Scientist: The target is an MPT63-like domain-containing protein from Mycobacterium.

Target sequence: MLATVAGAGCASVSDRPESSVIATTGIPVVTTAAPPTAQAEPLGATIQATIDSWAEGGQISGTAAYTVDNLRPITATNSYTEVTGTLYAVDVMVQAQTGVTTVHPWHFALRTANGTNLTPDLSAVDNGLPATDLPQGQKVSGPVAVDVPPGETIAEVVLTNGLGGTQLGRWIVG

Starting minibinder: MSEEKLRIRIRYEFEGEFYEIEVPAYYPAGALSDKRARNRALQKVLKNLRKFVPEGAYIYSIDVVED

Computed backbone of the complex, before any changes:
Amino acid sequence: MLATVAGAGCASVSDRPESSVIATTGIPVVTTAAPPTAQAEPLGATIQATIDSWAEGGQISGTAAYTVDNLRPITATNSYTEVTGTLYAVDVMVQAQTGVTTVHPWHFALRTANGTNLTPDLSAVDNGLPATDLPQGQKVSGPVAVDVPPGETIAEVVLTNGLGGTQLGRWIVG
Amino acid sequence: MSEEKLRIRIRYEFEGEFYEIEVPAYYPAGALSDKRARNRALQKVLKNLRKFVPEGAYIYSIDVVED
């Protein structure tokens, strides 16, 4: 049930670091040796990524298409959510492509202009992006909400494979 | 309305080693059918994560354990 790296990894790799430098004409072609830094996409774009997850029956893995859009301020839908700044939401759609994709709001973070990743508040909205295992071919959507401290500006939405995990993609807010 | 204790399982990696712990969370009876109560319990664990998991750990799973 593992092997998350398989297909998706290959697709990602297709763009890059292959026979380095000499390949062509002796230009130190920094162009091909350009940074391995993941490219940012504009808000609204779709990013393909693979997430490995651990479940009671063992590890599961899936490749899915992630679309993030519509960053906006919102009001919590309940009285027990503690908001210290301004609550923001983004709309997320996940389309499972291969395998089984674990979907969870904590895979998303809002990154501030000064570099802080803010984690979601799971209790702020009643109809948020669900936590579920999404079978191949299915899709799910919902908002992910984040409490943004006063004075902070949101620069990006970041997809990771878990809290403290690896960044798998990002969307520039503009 | 009675409350029940949920067992929340956290799995993390820290300094190359893998750990699994369970922490309690309390919610109204029937929380599995009430996503709001479940999310509230999980949010309490997330807000108190430092009490359970060392700083710098990579947390790759948090889930409710059912009996």

Colleague: Every structure and outcome here is computed rather than measured, so effects on binding are plausible estimates at best.

Scientist: What does Glu20Ser do in the binder's second strand?

Colleague: It comes out about level in the prediction, so the parent sequence stays. Neither version is placed reliably on the target, leaving no contacts to compare.

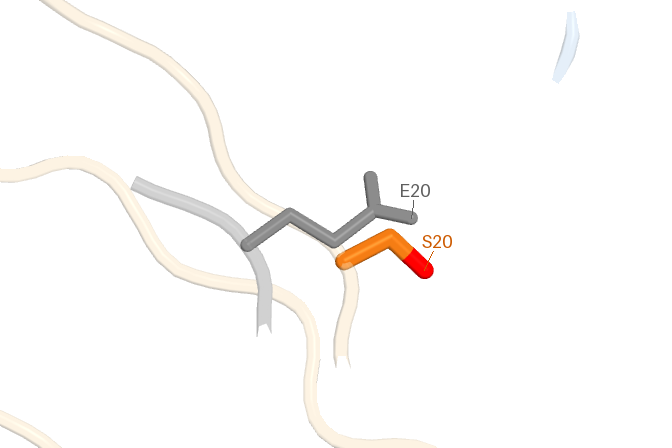
Glu20Ser, with the old side chain gray and the new orange; target residues, blue in other close-ups, are too distant to appear. These views use one predicted model apiece and draw its polar contacts as dashes; a bond that most other predictions lack is treated as absent in the text.

Scientist: And Tyr60Phe, in the third strand?

Colleague: That comes out behind and is dropped. The ring loses its hydroxyl, but with the docking still uncertain, contacts cannot explain the result.

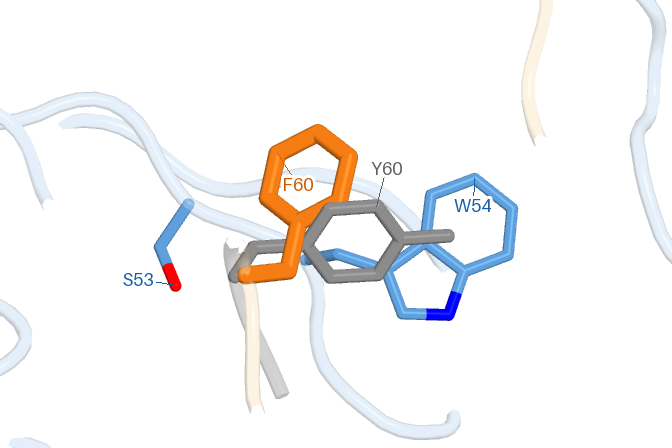
Tyr60Phe near target Ser53 and Trp54, with the old binder overlaid on the new pose.

Scientist: What about Gln43Asp + Tyr58Leu?

Colleague: The pair comes out ahead and becomes the parent sequence. The binder now has a credible position. On its helix, Asp43 hydrogen-bonds to target Ser123 and to the backbone of Leu122 and Ser123. A carboxylate suits such donors, which may offset the like charge of target Asp121 nearby. On the third strand, Leu58 rests against the target loop at Asn161, Gly162 and Gly165. Either edit could be responsible.

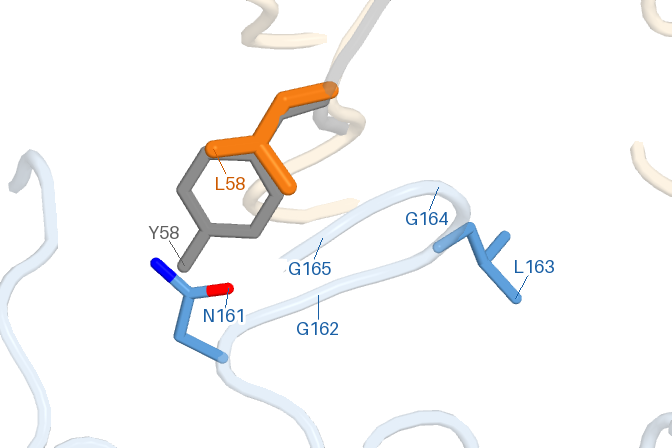
Tyr58Leu beside target Asn161 through Gly165, with the old binder overlaid on the new pose.

Scientist: How does Ile21Val + Leu46Tyr + Phe52Met + Glu55Gly fare?

Colleague: It falls far behind and is discarded. The binder no longer docks convincingly. Of these residues, only helix residue Leu46 has steady contacts in the parent sequence, with target Trp106 and Thr119. Tyrosine may be too bulky there, though this step cannot isolate that.

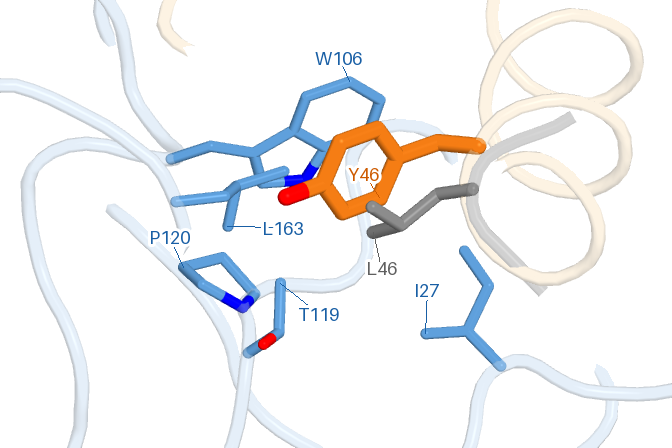
Leu46Tyr overlaid on the earlier pose, near target Trp106, Thr119 and Leu163.

Scientist: And Glu3Tyr + Arg50Leu, in the first strand and helix?

Colleague: The prediction puts it behind, so neither is kept. Two charged side chains become more hydrophobic, and the placement turns uncertain. Neither original residue steadily touches the target, so contacts offer no explanation.

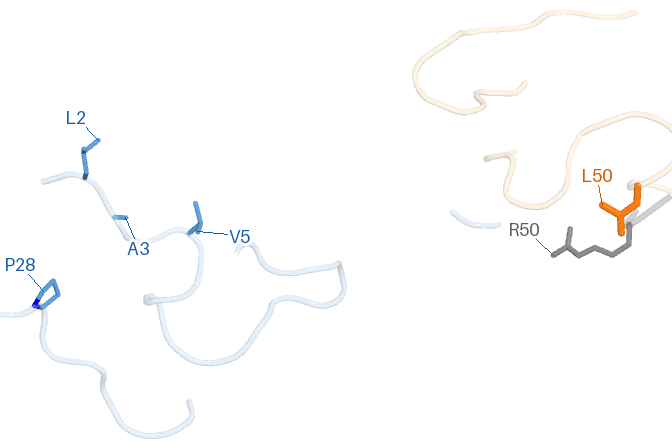
Arg50Leu with target Leu2, Ala3, Val5 and Pro28.

Scientist: What happens with Glu3Leu + Arg11Ile + Asp43Asn + Arg50Glu?

Colleague: This step comes out far behind, and the parent sequence stands. No dependable arrangement remains, where before binder Arg11 touches target Ala55 and binder Asp43 makes its hydrogen bonds. Neutral asparagine may accept those bonds less strongly, but the other edits could matter too.

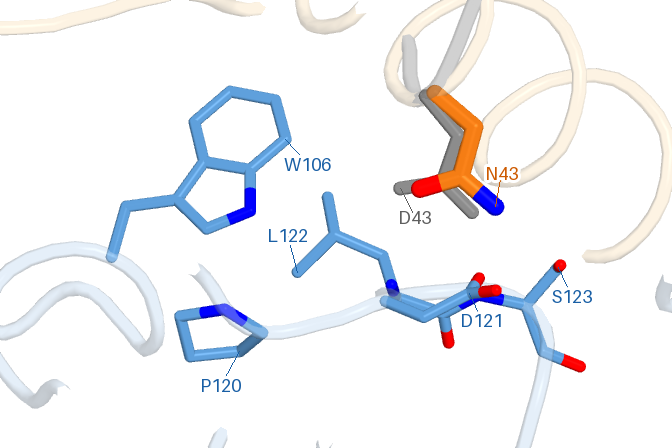
Asp43Asn overlaid on the earlier pose, near target Asp121, Leu122 and Ser123.

Scientist: What does Leu49Glu do alone?

Colleague: It lands far behind and is set aside. Binder Leu49 has no lasting target contact, yet the docking becomes unreliable. Perhaps this helix position needs a hydrophobic side chain to support the binder's own fold.

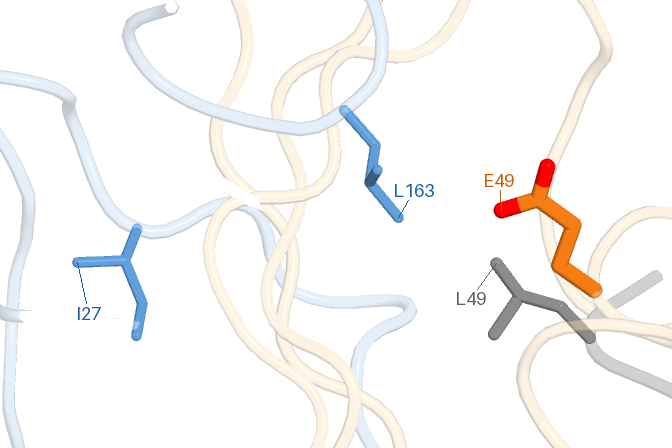
Leu49Glu with target Ile27 and Leu163.

Scientist: And Glu22Leu + Leu49Val?

Colleague: That comes out behind and is not kept. In the parent sequence, second-strand Glu22 only grazes target Ser19 and Ser20; the variant has no trustworthy placement. Valine is smaller than leucine and less suited to helices, which might contribute.

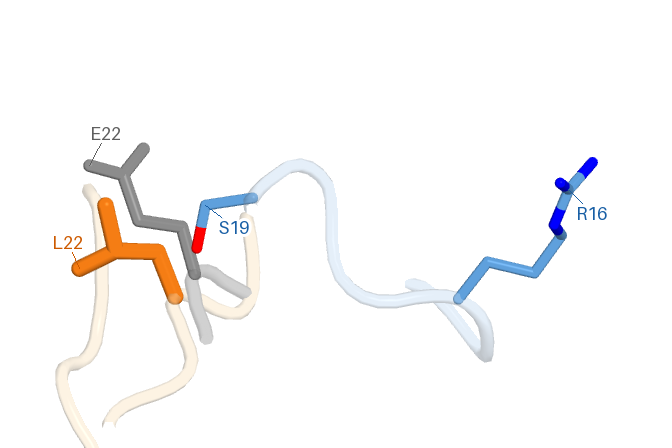
Glu22Leu with target Arg16 and Ser19.

Scientist: How about Leu46Phe?

Colleague: It trails the parent sequence in the prediction, so leucine stays. The ring keeps contact with target Trp106 and Thr119 and adds Leu163, but the binder shifts, its Arg11 moving from target Ala55 to Trp54. Taken with the tyrosine variant, this suggests aromatic bulk fits poorly here despite touching more.

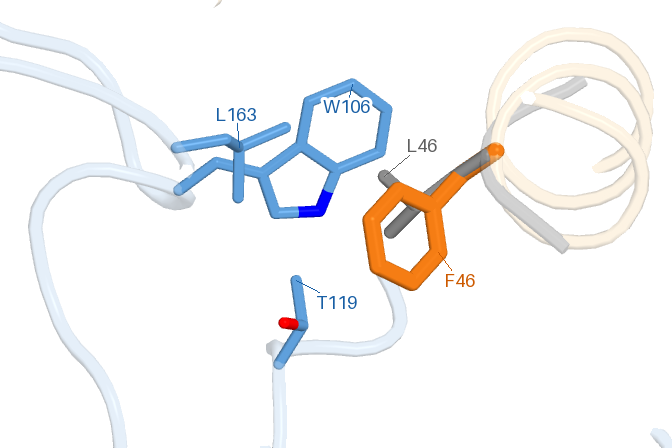
Leu46Phe near target Trp106, Thr119 and Leu163, with the old binder overlaid on the new pose.

Scientist: What does Arg36Leu do on the helix?

Colleague: It comes out ahead and is carried forward. Arginine lies against target Asn78, while leucine also reaches Tyr80 and Ser123. A compact hydrophobic side chain plausibly sits better beside that aromatic ring. Elsewhere, binder Arg9 and Arg11 gain salt bridges to target Glu56.

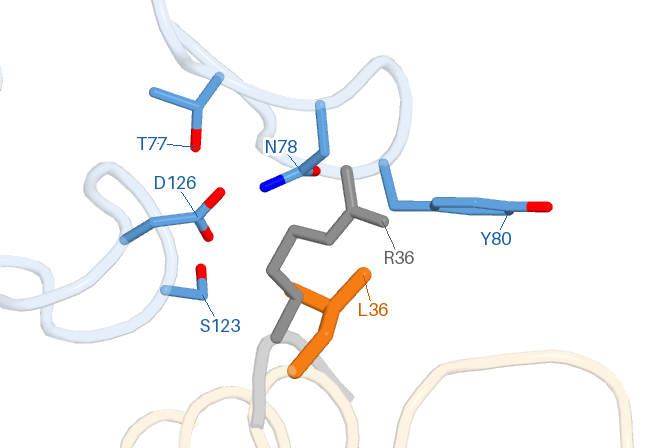
Arg36Leu with target Asn78, Tyr80 and Ser123.

Scientist: And Arg9Lys + Phe18Asn + Asn39Gln + Ile59Met?

Colleague: The set ends up far behind and is dropped. The variant cannot be placed with confidence, and every edit alters a contact. Binder Arg9 pairs with target Glu56, and binder Phe18 meets target Trp54. Binder Asn39 and Ile59 hydrogen-bond to the target backbone at Leu122 and Leu163, respectively. Even conservative replacements change reach and shape, so any could contribute.

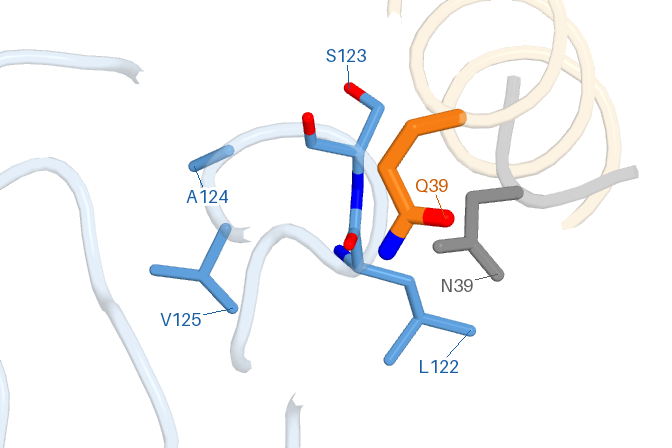
Asn39Gln overlaid on the earlier pose, near target Leu122 and Ser123.

Scientist: What about Arg9Pro + Pro24Arg + Arg40Ala + Leu58Val?

Colleague: It comes out behind, leaving the parent sequence unchanged. The binder shifts, and Pro9, a poor strand former, loses the salt bridge to target Glu56. Position 24 trades packing against target Ser14 for a glancing contact with Ser20. Ala40 still touches target Tyr80 but lacks arginine's hydrogen bond to its backbone, and position 58 slides from target Asn161 and Gly162 to Gly164 and Gly165. These effects cannot be separated.

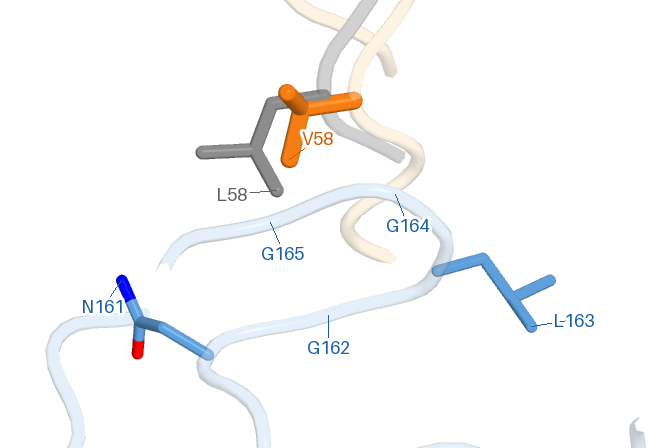
Leu58Val beside target Asn161 through Gly165.

Scientist: How does Arg40Ile + Val45Ile do?

Colleague: It is roughly even in the prediction and is not adopted. Ile40 keeps contact with target Tyr80 without the hydrogen bond, and position 45 loses target Val13. As the binder shifts, new contacts, including its Leu42 against target Trp106, may compensate.

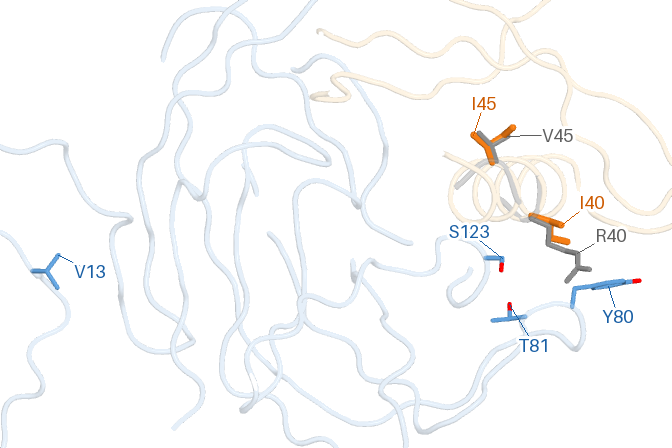
Arg40Ile + Val45Ile with target Val13, Tyr80, Thr81 and Ser123.

Scientist: And Glu17Arg + Glu20Ser + Leu46Gln + Asp67Asn?

Colleague: This step comes out ahead and gives the new parent sequence. Where binder Glu17 only brushes target Val29, Arg17 lies along target Gly26 to Pro28 and hydrogen-bonds to the Gly26 backbone. Position 20 leaves target Ile22, pairs backbones with Thr24 and hydrogen-bonds to Glu56, which glutamate would tend to repel. Gln46 retains target Trp106 and Thr119, Asn67 makes no steady contact, and binder Lys47 gains a salt bridge to target Asp121. Shedding negative charge may help, although Glu20Ser alone makes little difference to the starting design.

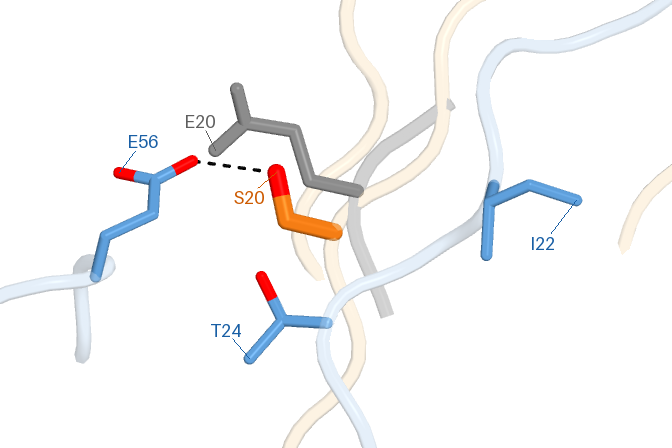
Glu20Ser with target Ile22, Thr24 and Glu56.

Scientist: What comes of Arg11Ile + Phe18Val + Tyr27Ile + Leu32Lys?

Colleague: The prediction places it ahead, and all are kept. Where Arg11 rests on target Ala55, Ile11 spans Trp54, Ala55 and Glu56. Val18 keeps target Trp54 but gives up Ala55 and Ile27, including a backbone hydrogen bond. Binder positions 27 and 32 lose target Ala11 and Tyr80. Beta-branched side chains favor strands and may fit well around Trp54, but Arg11Ile also appears in an earlier set that falls far behind, so its own effect is unknown.

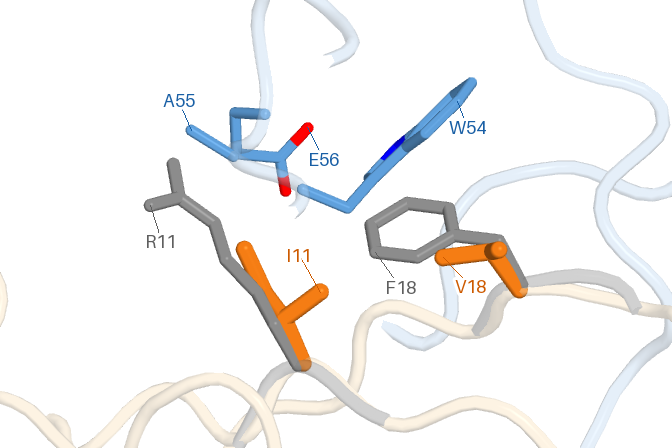
Arg11Ile + Phe18Val near target Trp54, Ala55 and Glu56, with the old binder overlaid on the new pose.

Scientist: And Val18Thr + Asn39Ser?

Colleague: It comes out far behind and is discarded. Thr18 keeps target Trp54 and adds a backbone hydrogen bond to Ile22, while the shorter Ser39 keeps target Ser123 but loses Leu122. The binder shifts and makes some new contacts, but its Leu36, Leu42 and Asp43 lose their packing against target Ser123, Leu122 and Asp121, respectively. A less well seated helix is a possible cause.

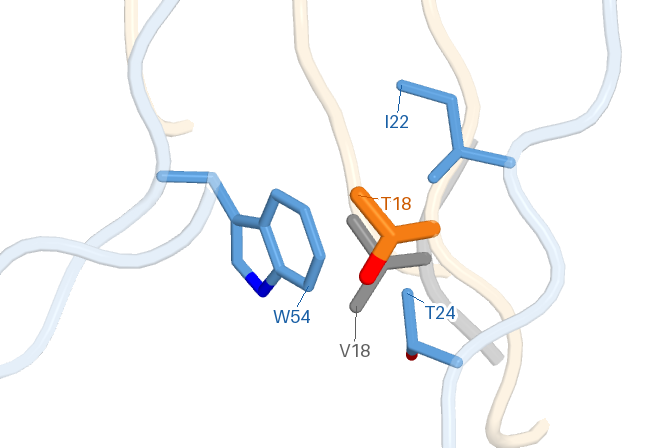
Val18Thr with target Ile22, Thr24 and Trp54.

Scientist: Which design is best overall?

Colleague: The one carrying Arg11Ile + Glu17Arg + Phe18Val + Glu20Ser + Tyr27Ile + Leu32Lys + Arg36Leu + Gln43Asp + Leu46Gln + Tyr58Leu + Asp67Asn. It comes out far ahead of the start, with a confidently predicted interface.

Final sequence: MSEEKLRIRIIYEFEGRVYSIEVPAYIPAGAKSDKLARNRALDKVQKNLRKFVPEGALIYSIDVVEN

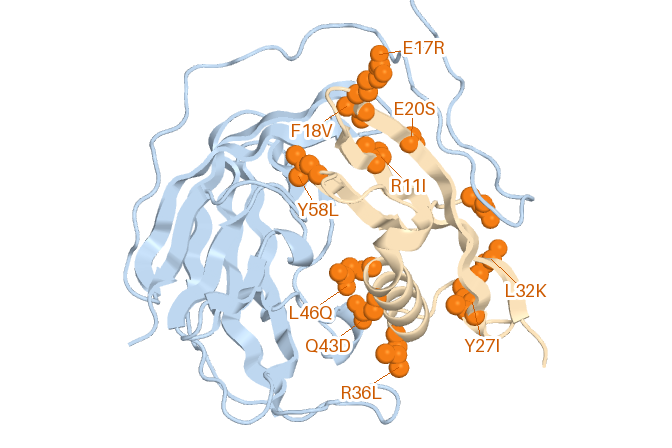
The final complex, with the target pale blue, the binder pale orange and side chains that differ from the start as orange spheres.

Scientist: So what does this target want from a binder?

Colleague: The predictions favor a helix seated against target Asp121 to Ser123, with a hydrogen-bond acceptor in Asp43, a short amide in Asn39, hydrophobic Leu42 and positive Lys47. Leucine at binder position 36, near target Asn78 and Ser123, is the only gain isolated to one edit. Binder Arg40 covers target Tyr80, and position 46 accommodates leucine or glutamine against target Trp106 and Thr119.

On the binder's strands, they favor positive Arg9 opposite target Glu56, branched hydrophobic Ile11 and Val18 beside target Trp54, and aliphatic Leu58 and Ile59 along the target loop around Leu163. Binder Tyr60 and Ile62 add packing against target Trp54 and Trp106, respectively. Most of these preferences rest on combined edits or modelled contacts alone.

The predictions disfavor an aromatic ring at binder position 46 and glutamate at 49, even though Leu49 makes no steady target contact. More tentatively, they argue against replacing binder Arg9, Asn39 or Asp43, since every set that does so comes out behind.